# A minibinder against an interleukin-17F-like protein

The binder covered two neighbouring surfaces of an interleukin-17F-like protein from Hemiscylliidae: a set of strands with exposed hydrophobic side chains flanked by arginines, and a helix bearing both nonpolar and charged residues.

Target sequence: MLLLVDQLCCTKGERHRYHRSQRGNHQLPPFPISESEAQAHFSRLDSELSKSTGCVEEKGTPQDYSSLSLSPWKYRVCTDPNRYPPEIREAQCLRKDCLIPGMKSSPNIRIHLDSIPLSYTMDVWYRRRSGGRIQLIRTTQEVPIGCTCVRQRRLRH

Starting binder, 91 residues: MDDEFTIEFDDEEAARLFLLFLKAIEEFLEDPDNKYLLAILKYIARKLIKLYEKSKPPPDNNRPKPKAFKELFKELMKKNGLPPEFFEFLQ

The predicted pose of the binder on its target:
Amino acid sequence: MLLLVDQLCCTKGERHRYHRSQRGNHQLPPFPISESEAQAHFSRLDSELSKSTGCVEEKGTPQDYSSLSLSPWKYRVCTDPNRYPPEIREAQCLRKDCLIPGMKSSPNIRIHLDSIPLSYTMDVWYRRRSGGRIQLIRTTQEVPIGCTCVRQRRLRH
Amino acid sequence: MDDEFTIEFDDEEAARLFLLFLKAIEEFLEDPDNKYLLAILKYIARKLIKLYEKSKPPPDNNRPKPKAFKELFKELMKKNGLPPEFFEFLQ
Repeated sequence: MLLLVDQLCCTKGERHRYHRSQRGNHQLPPFPISESEAQAHFSRLDSELSKSTGCVEEKGTPQDYSSLSLSPWKYRVCTDPNRYPPEIREAQCLRKDCLIPGMKSSPNIRIHLDSIPLSYTMDVWYRRRSGGRIQLIRTTQEVPIGCTCVRQRRLRH
Repeated sequence: MDDEFTIEFDDEEAARLFLLFLKAIEEFLEDPDNKYLLAILKYIARKLIKLYEKSKPPPDNNRPKPKAFKELFKELMKKNGLPPEFFEFLQ
């Protein structure tokens, strides 16, 4: 057991490189993190950025506002490997009109209730190749977070 | 369009490291008392500064000089609601 551990340590040379790297960079205070721990952390972050393009519907939770709302919605996680963040959770309205619980007193007004997305603006980064260089472009994207019930707008005339 | 902010690299490793830097910032902000995350963030920042400064194009008569990474970093911090002095904290 002990000899095997010593052989693995010597043959890998990682303790040797870690010690030398730490001495070569006196600009940073010593930190109790090995080069292999730093590399493992990079690999984890890197795997979170390497995903295929597409949207996948999330399984719903039956008791949250997305299902209880009169303008109900579901969530999708949309992935783009050329965007940071690579995953964005988006709401999608389940109906074009709002649910109306058991009401008959004013049918025509209630029929004109629309379910529309409610969104916020999110900063995103895109990767693009241009002229042999890699561009990272910061811009904005509208992200629907749910749906709300509004009166239908009618064009007059 | 008016809000666009662009940074360029000459290789994929540097561009990918910038994206890892953004993720490391996000992780740190969610747990700012985590000294391990702070150390990872500092490690990434130093490596990224070296790669960016190496990758800047040389000055050209027809173009303004490229910004130093410190200037780009301070702009990035301001847009994220962080103080620009955070750059010195990471060094």

The binder's strand and the loop before it formed backbone hydrogen bonds with target I134, L136 and R138. Its first helix reached from target W125 and Y84 to L45 and D46, while its second helix met target A38, H41 and F42.

All structures and effects on binding described here came from computation, not experiment. Each mutant was compared with the parent sequence, meaning the best design up to that point.

## F18L

F18, in the binder's first helix, rested against target W125 and L136. With leucine there, the mutant came out far behind in the prediction and was dropped. The model could not place it reliably on the target, suggesting that this hydrophobic patch needed the broad phenyl ring.

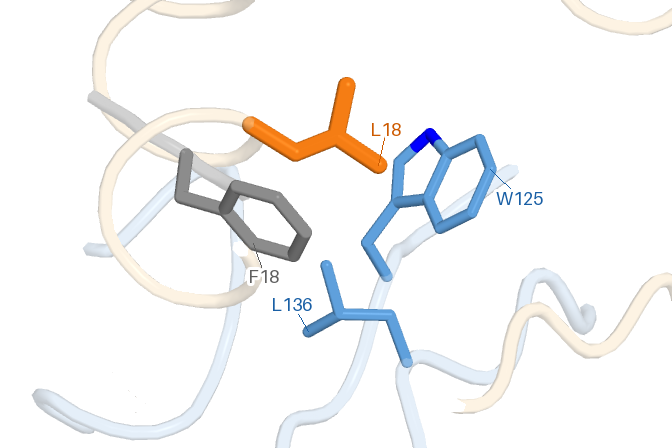
F18L beside target W125 and L136, with the old side chain in gray, the new one in orange and target residues in blue. Dashes in these pictures mark polar contacts in a single prediction; a bond that most other predictions lack is treated as absent in the text.

## E8M and F18I

Methionine replaced binder E8, a strand residue that formed a salt bridge with target R133 and a hydrogen bond with Q135, while isoleucine replaced the F18 ring beside target W125 and L136. By the model, this mutant was far less likely to bind, and the parent sequence stayed. No dependable complex emerged. Losing the ring may again have been enough, although the effect of E8M could not be separated.

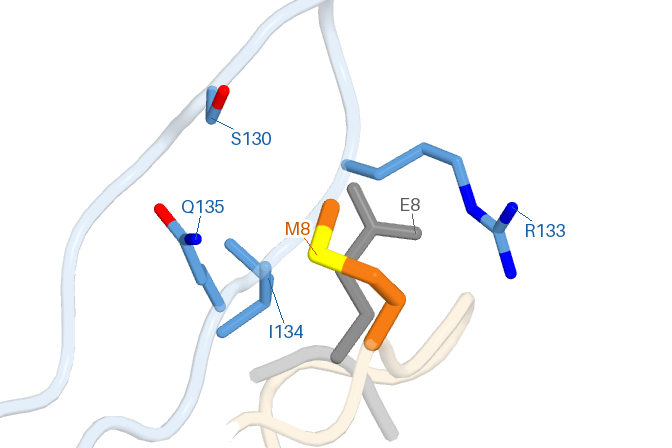
E8M with target S130, R133, I134 and Q135.

## A15V

Binder A15, a first-helix residue touching target I134, became valine. The prediction was essentially unchanged, so alanine was retained. Valine reached target L136 as well as I134, but the binder shifted: its D10 gained a salt bridge to target R133 and its E4 left target I137. These gains and losses may have cancelled.

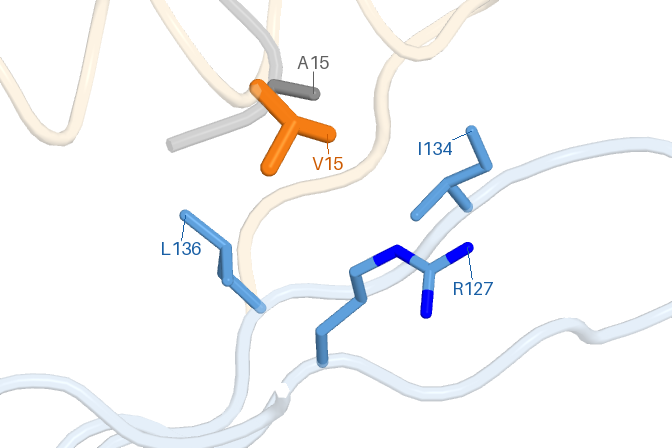
A15V near target R127, I134 and L136.

## L19F

In the binder's first helix, L19 lay against target Y84 and L136. Substituting phenylalanine put the mutant ahead in the prediction, and it became the parent sequence. The ring kept both contacts and added target N82, R83, W125 and R127. It probably filled the space between the target's loop and strands more fully, outweighing the loss of a salt bridge from binder E12 to target R127.

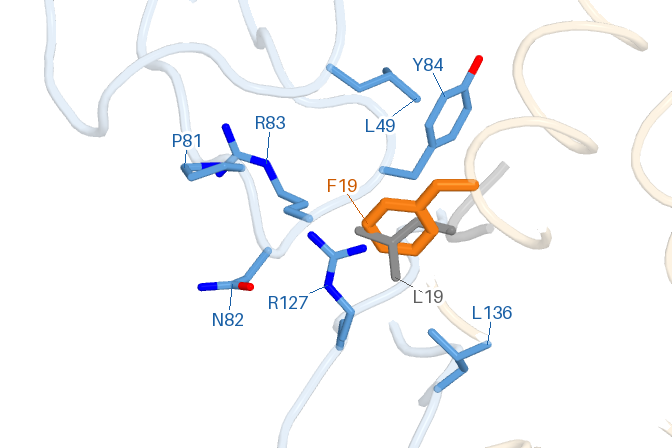
L19F among target N82, R83, Y84, R127 and L136.

## F5N and F9Y

Binder F5, in the opening loop, touched target W125 and R138, and F9, in the strand, touched target L136. They became asparagine and tyrosine, respectively. The model rated this mutant more likely to bind, and both substitutions joined L19F in the parent sequence.

N5 gave up target W125 but kept the backbone hydrogen bond to R138, and Y9 kept both the L136 contact and a backbone bond to target I134. Elsewhere, binder L17 gained contact with target F42, and binder K23 settled against target E48 and L49. A closer fit along the target helix may explain the gain, which could not be assigned to either substitution alone.

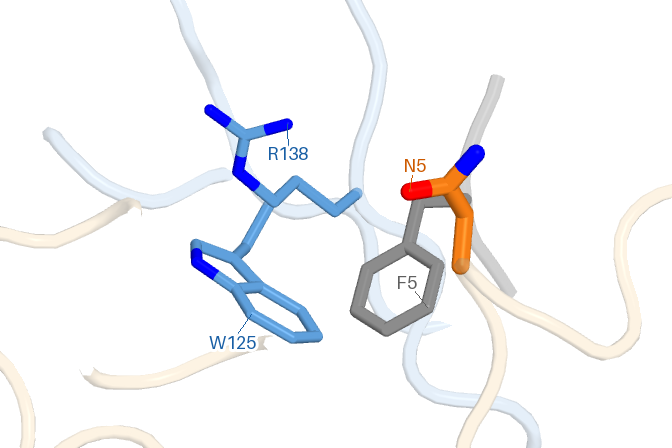
F5N beside target W125 and R138.

## E8R and P58T

Arginine replaced binder E8, the salt-bridge partner of target R133, and threonine replaced P58, a binder loop residue that only grazed the same arginine. The pair fell far behind in the prediction and was discarded. R8 made just faint contact with target R133, I134 and Q135. Repulsion between the arginines was a plausible cause, though removing proline could also have loosened the loop.

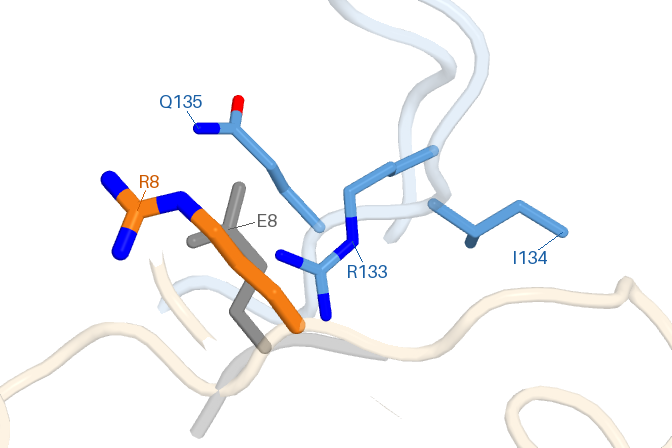
E8R near target R133, I134 and Q135, with the old binder superimposed on the new pose.

## L29F and L82M

Neither binder L29, in the first helix, nor L82, in a loop, had a lasting contact with the target. Changing them to phenylalanine and methionine made binding less likely by the model, and neither was kept. The new side chains also stayed off the interface, while binder M77 lost target W125 and binder K79 lost target R138. Any effect was probably indirect, through the binder's own packing.

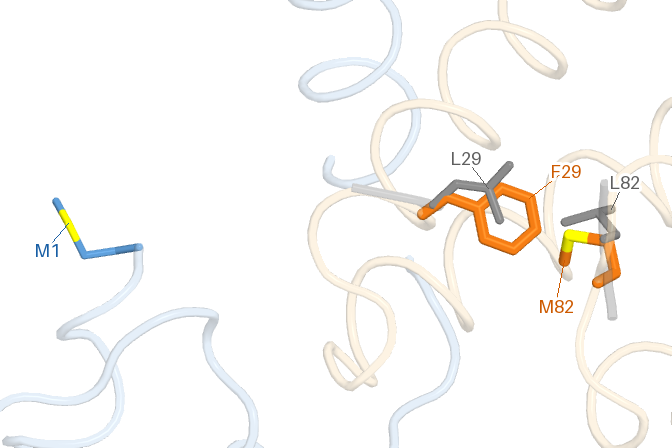
L29F and L82M, with target M1.

## E12L and K78Y

Binder E12, in the first helix, paired with target R129 and leaned on I134, whereas K78, in the third helix, had no stable target partner. With leucine and tyrosine in their respective places, the mutant trailed the parent sequence by a wide margin in the prediction and was set aside. L12 still touched target I134, and Y78 made no regular contact. The missing salt bridge was a likely cost, but K78Y may have contributed.

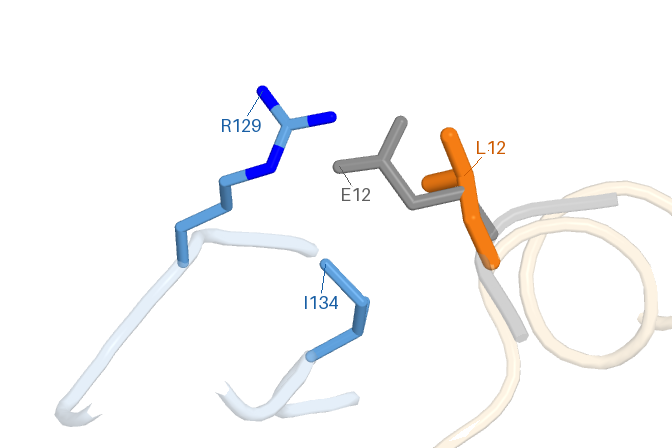
E12L beside target R129 and I134, with the old binder overlaid on the new pose.

## D33E and P83F

This mutant altered binder D33 and P83, loop residues that did not consistently meet the target. It was much less likely to bind, according to the model, and the parent sequence stood. Neither E33 nor F83 engaged the target, although binder K23 lost its packing against target E48 and L49. The contacts did not explain so large a drop.

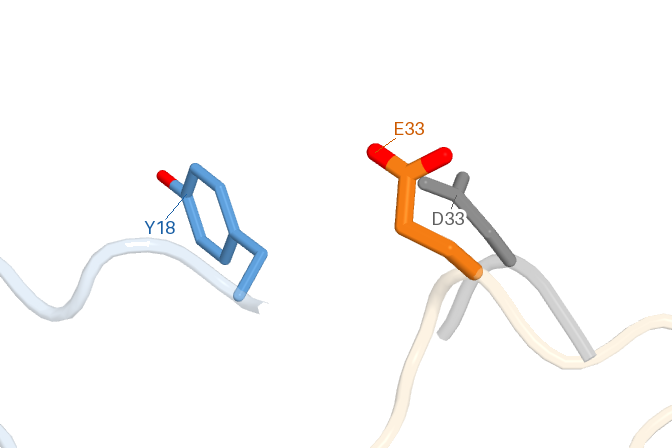
D33E and target Y18, with the old binder aligned to the new pose.

## Y36F

Y36, in the binder's second helix, only brushed target E37. Removing its hydroxyl left the mutant far behind in the prediction, so tyrosine stayed. F36 lay against target H41, while binder L17 lost target F42 and binder K23 no longer nestled against target E48 and L49. The new ring contact may have come at the expense of the fit along the target helix.

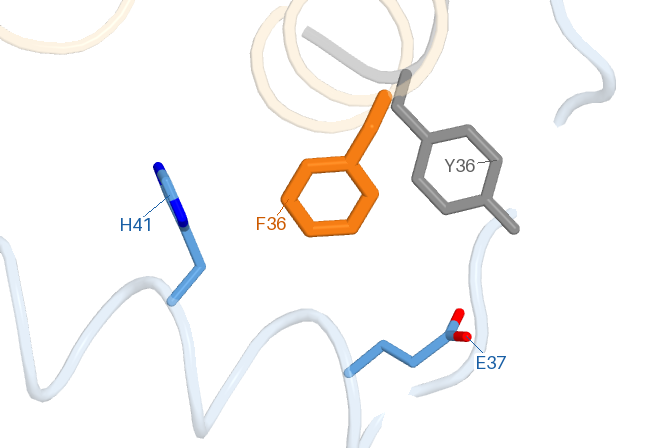
Y36F near target E37 and H41, with the old binder superimposed on the new pose.

## T6I and F19L

Binder T6, a strand residue touching target Q135, became isoleucine, and F19, which now contacted target N82, R83, Y84, R127 and L136, reverted to leucine. The prediction placed this mutant behind the parent sequence, which was retained. I6 added target I137, but L19 held only target R127 and L136. Losing the target loop around Y84 probably mattered, although T6I was never tested alone.

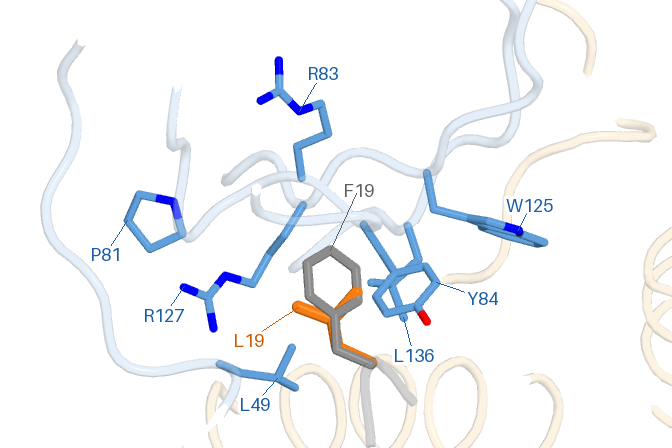
F19L among target R83, Y84, W125, R127 and L136.

## I7L

Leucine replaced I7, a binder strand residue that lay against target L136 and hydrogen-bonded to its backbone. Binding became less likely in the model, and the substitution was not adopted. L7 preserved both interactions, but binder M77 and N80 lost their contacts with target W125. Beta-branched isoleucine favours strands and may have supported the local geometry better.

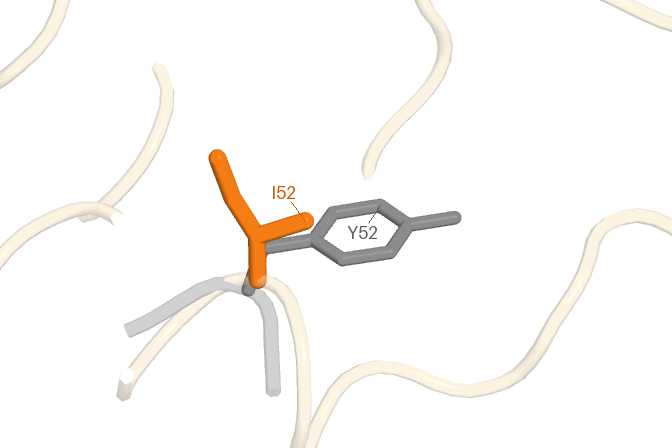
Y52I, with no target residue near enough to be shown.

## Y52I

Y52, in the binder's second helix, had no persistent target contact. Its isoleucine mutant came out far behind in the prediction and was rejected. I52 likewise stayed clear of the target, yet binder L76 and M77 both lost target W125. The tyrosine may have helped position the third helix from within the binder.

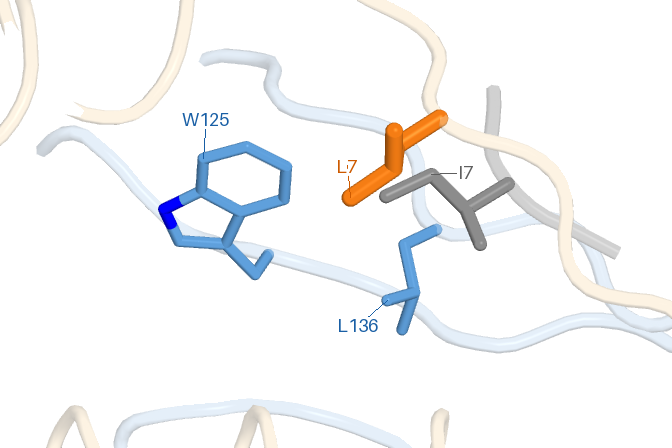
I7L beside target W125 and L136.

## Y43F

Binder Y43, also in the second helix, sat against target A38 and F42. With phenylalanine there, the model judged binding far less likely, and tyrosine was kept. F43 retained both contacts and added target I33, but binder L76, M77 and N80 all lost target W125. The hydroxyl may have influenced how the binder was seated, though the local contacts gave no clear reason.

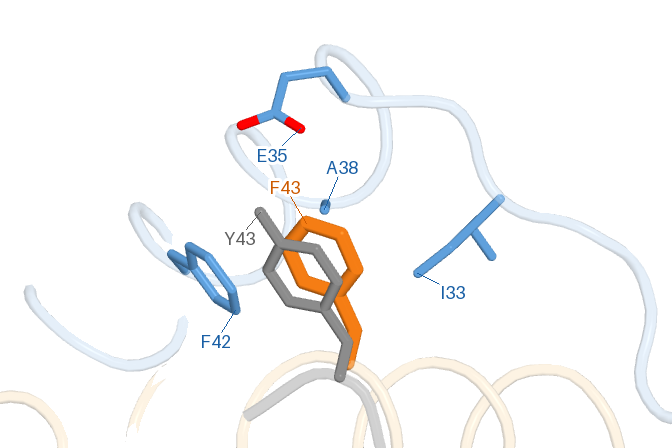
Y43F near target I33, E35, A38 and F42, with the old binder overlaid on the new pose.

## F19L and D33K

Leucine replaced binder F19, which spanned the target's N82–Y84 loop, R127 and L136, and lysine replaced binder D33, a loop residue off the interface. This mutant finished behind in the prediction and was not carried forward. K33 found no steady partner, L19 kept only target R127 and L136, and binder E26 lost its packing against target Y84. Together with the earlier single L19F substitution, this pointed to the value of the ring.

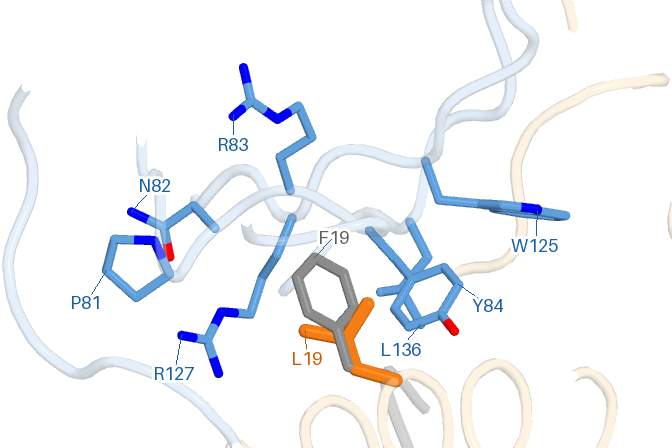
F19L with target N82, R83, Y84, R127 and L136.

## The final design: F5N, F9Y and L19F

The best design carried F5N, F9Y and L19F. It came out far ahead of the starting binder in the prediction, with a confidently modelled interface.

Final sequence: MDDENTIEYDDEEAARLFFLFLKAIEEFLEDPDNKYLLAILKYIARKLIKLYEKSKPPPDNNRPKPKAFKELFKELMKKNGLPPEFFEFLQ

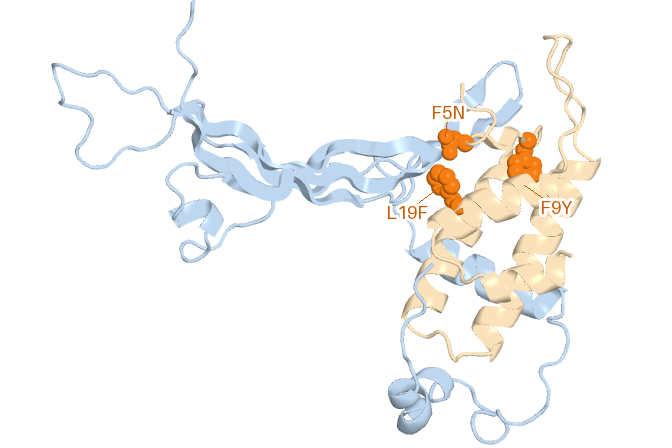
The final complex, with the target in pale blue, the binder in pale orange and the side chains changed from the start as orange spheres.

The predictions favoured a binder whose residues 5, 7 and 9 paired through the backbone with target R138, L136 and I134. Isoleucine was preferred to leucine at 7, and N5 with Y9 to the original phenylalanines. Aromatic rings were favoured at binder 18, against target W125 and L136, and at 19, reaching the target's Y84 loop. Around them, binder E8 and E12 supplied negative charges for target R133 and R129, while binder R16 and K23 supplied positive ones for target D46 and E48. Along the target helix, the model preferred tyrosine to phenylalanine at binder 36 and 43.

The predictions argued against aliphatic replacements at binder 18 or 19, and against the combinations that removed E8 or E12. They also favoured leaving the supporting fold intact, including binder Y52, since mutants changed only away from the interface fell behind too.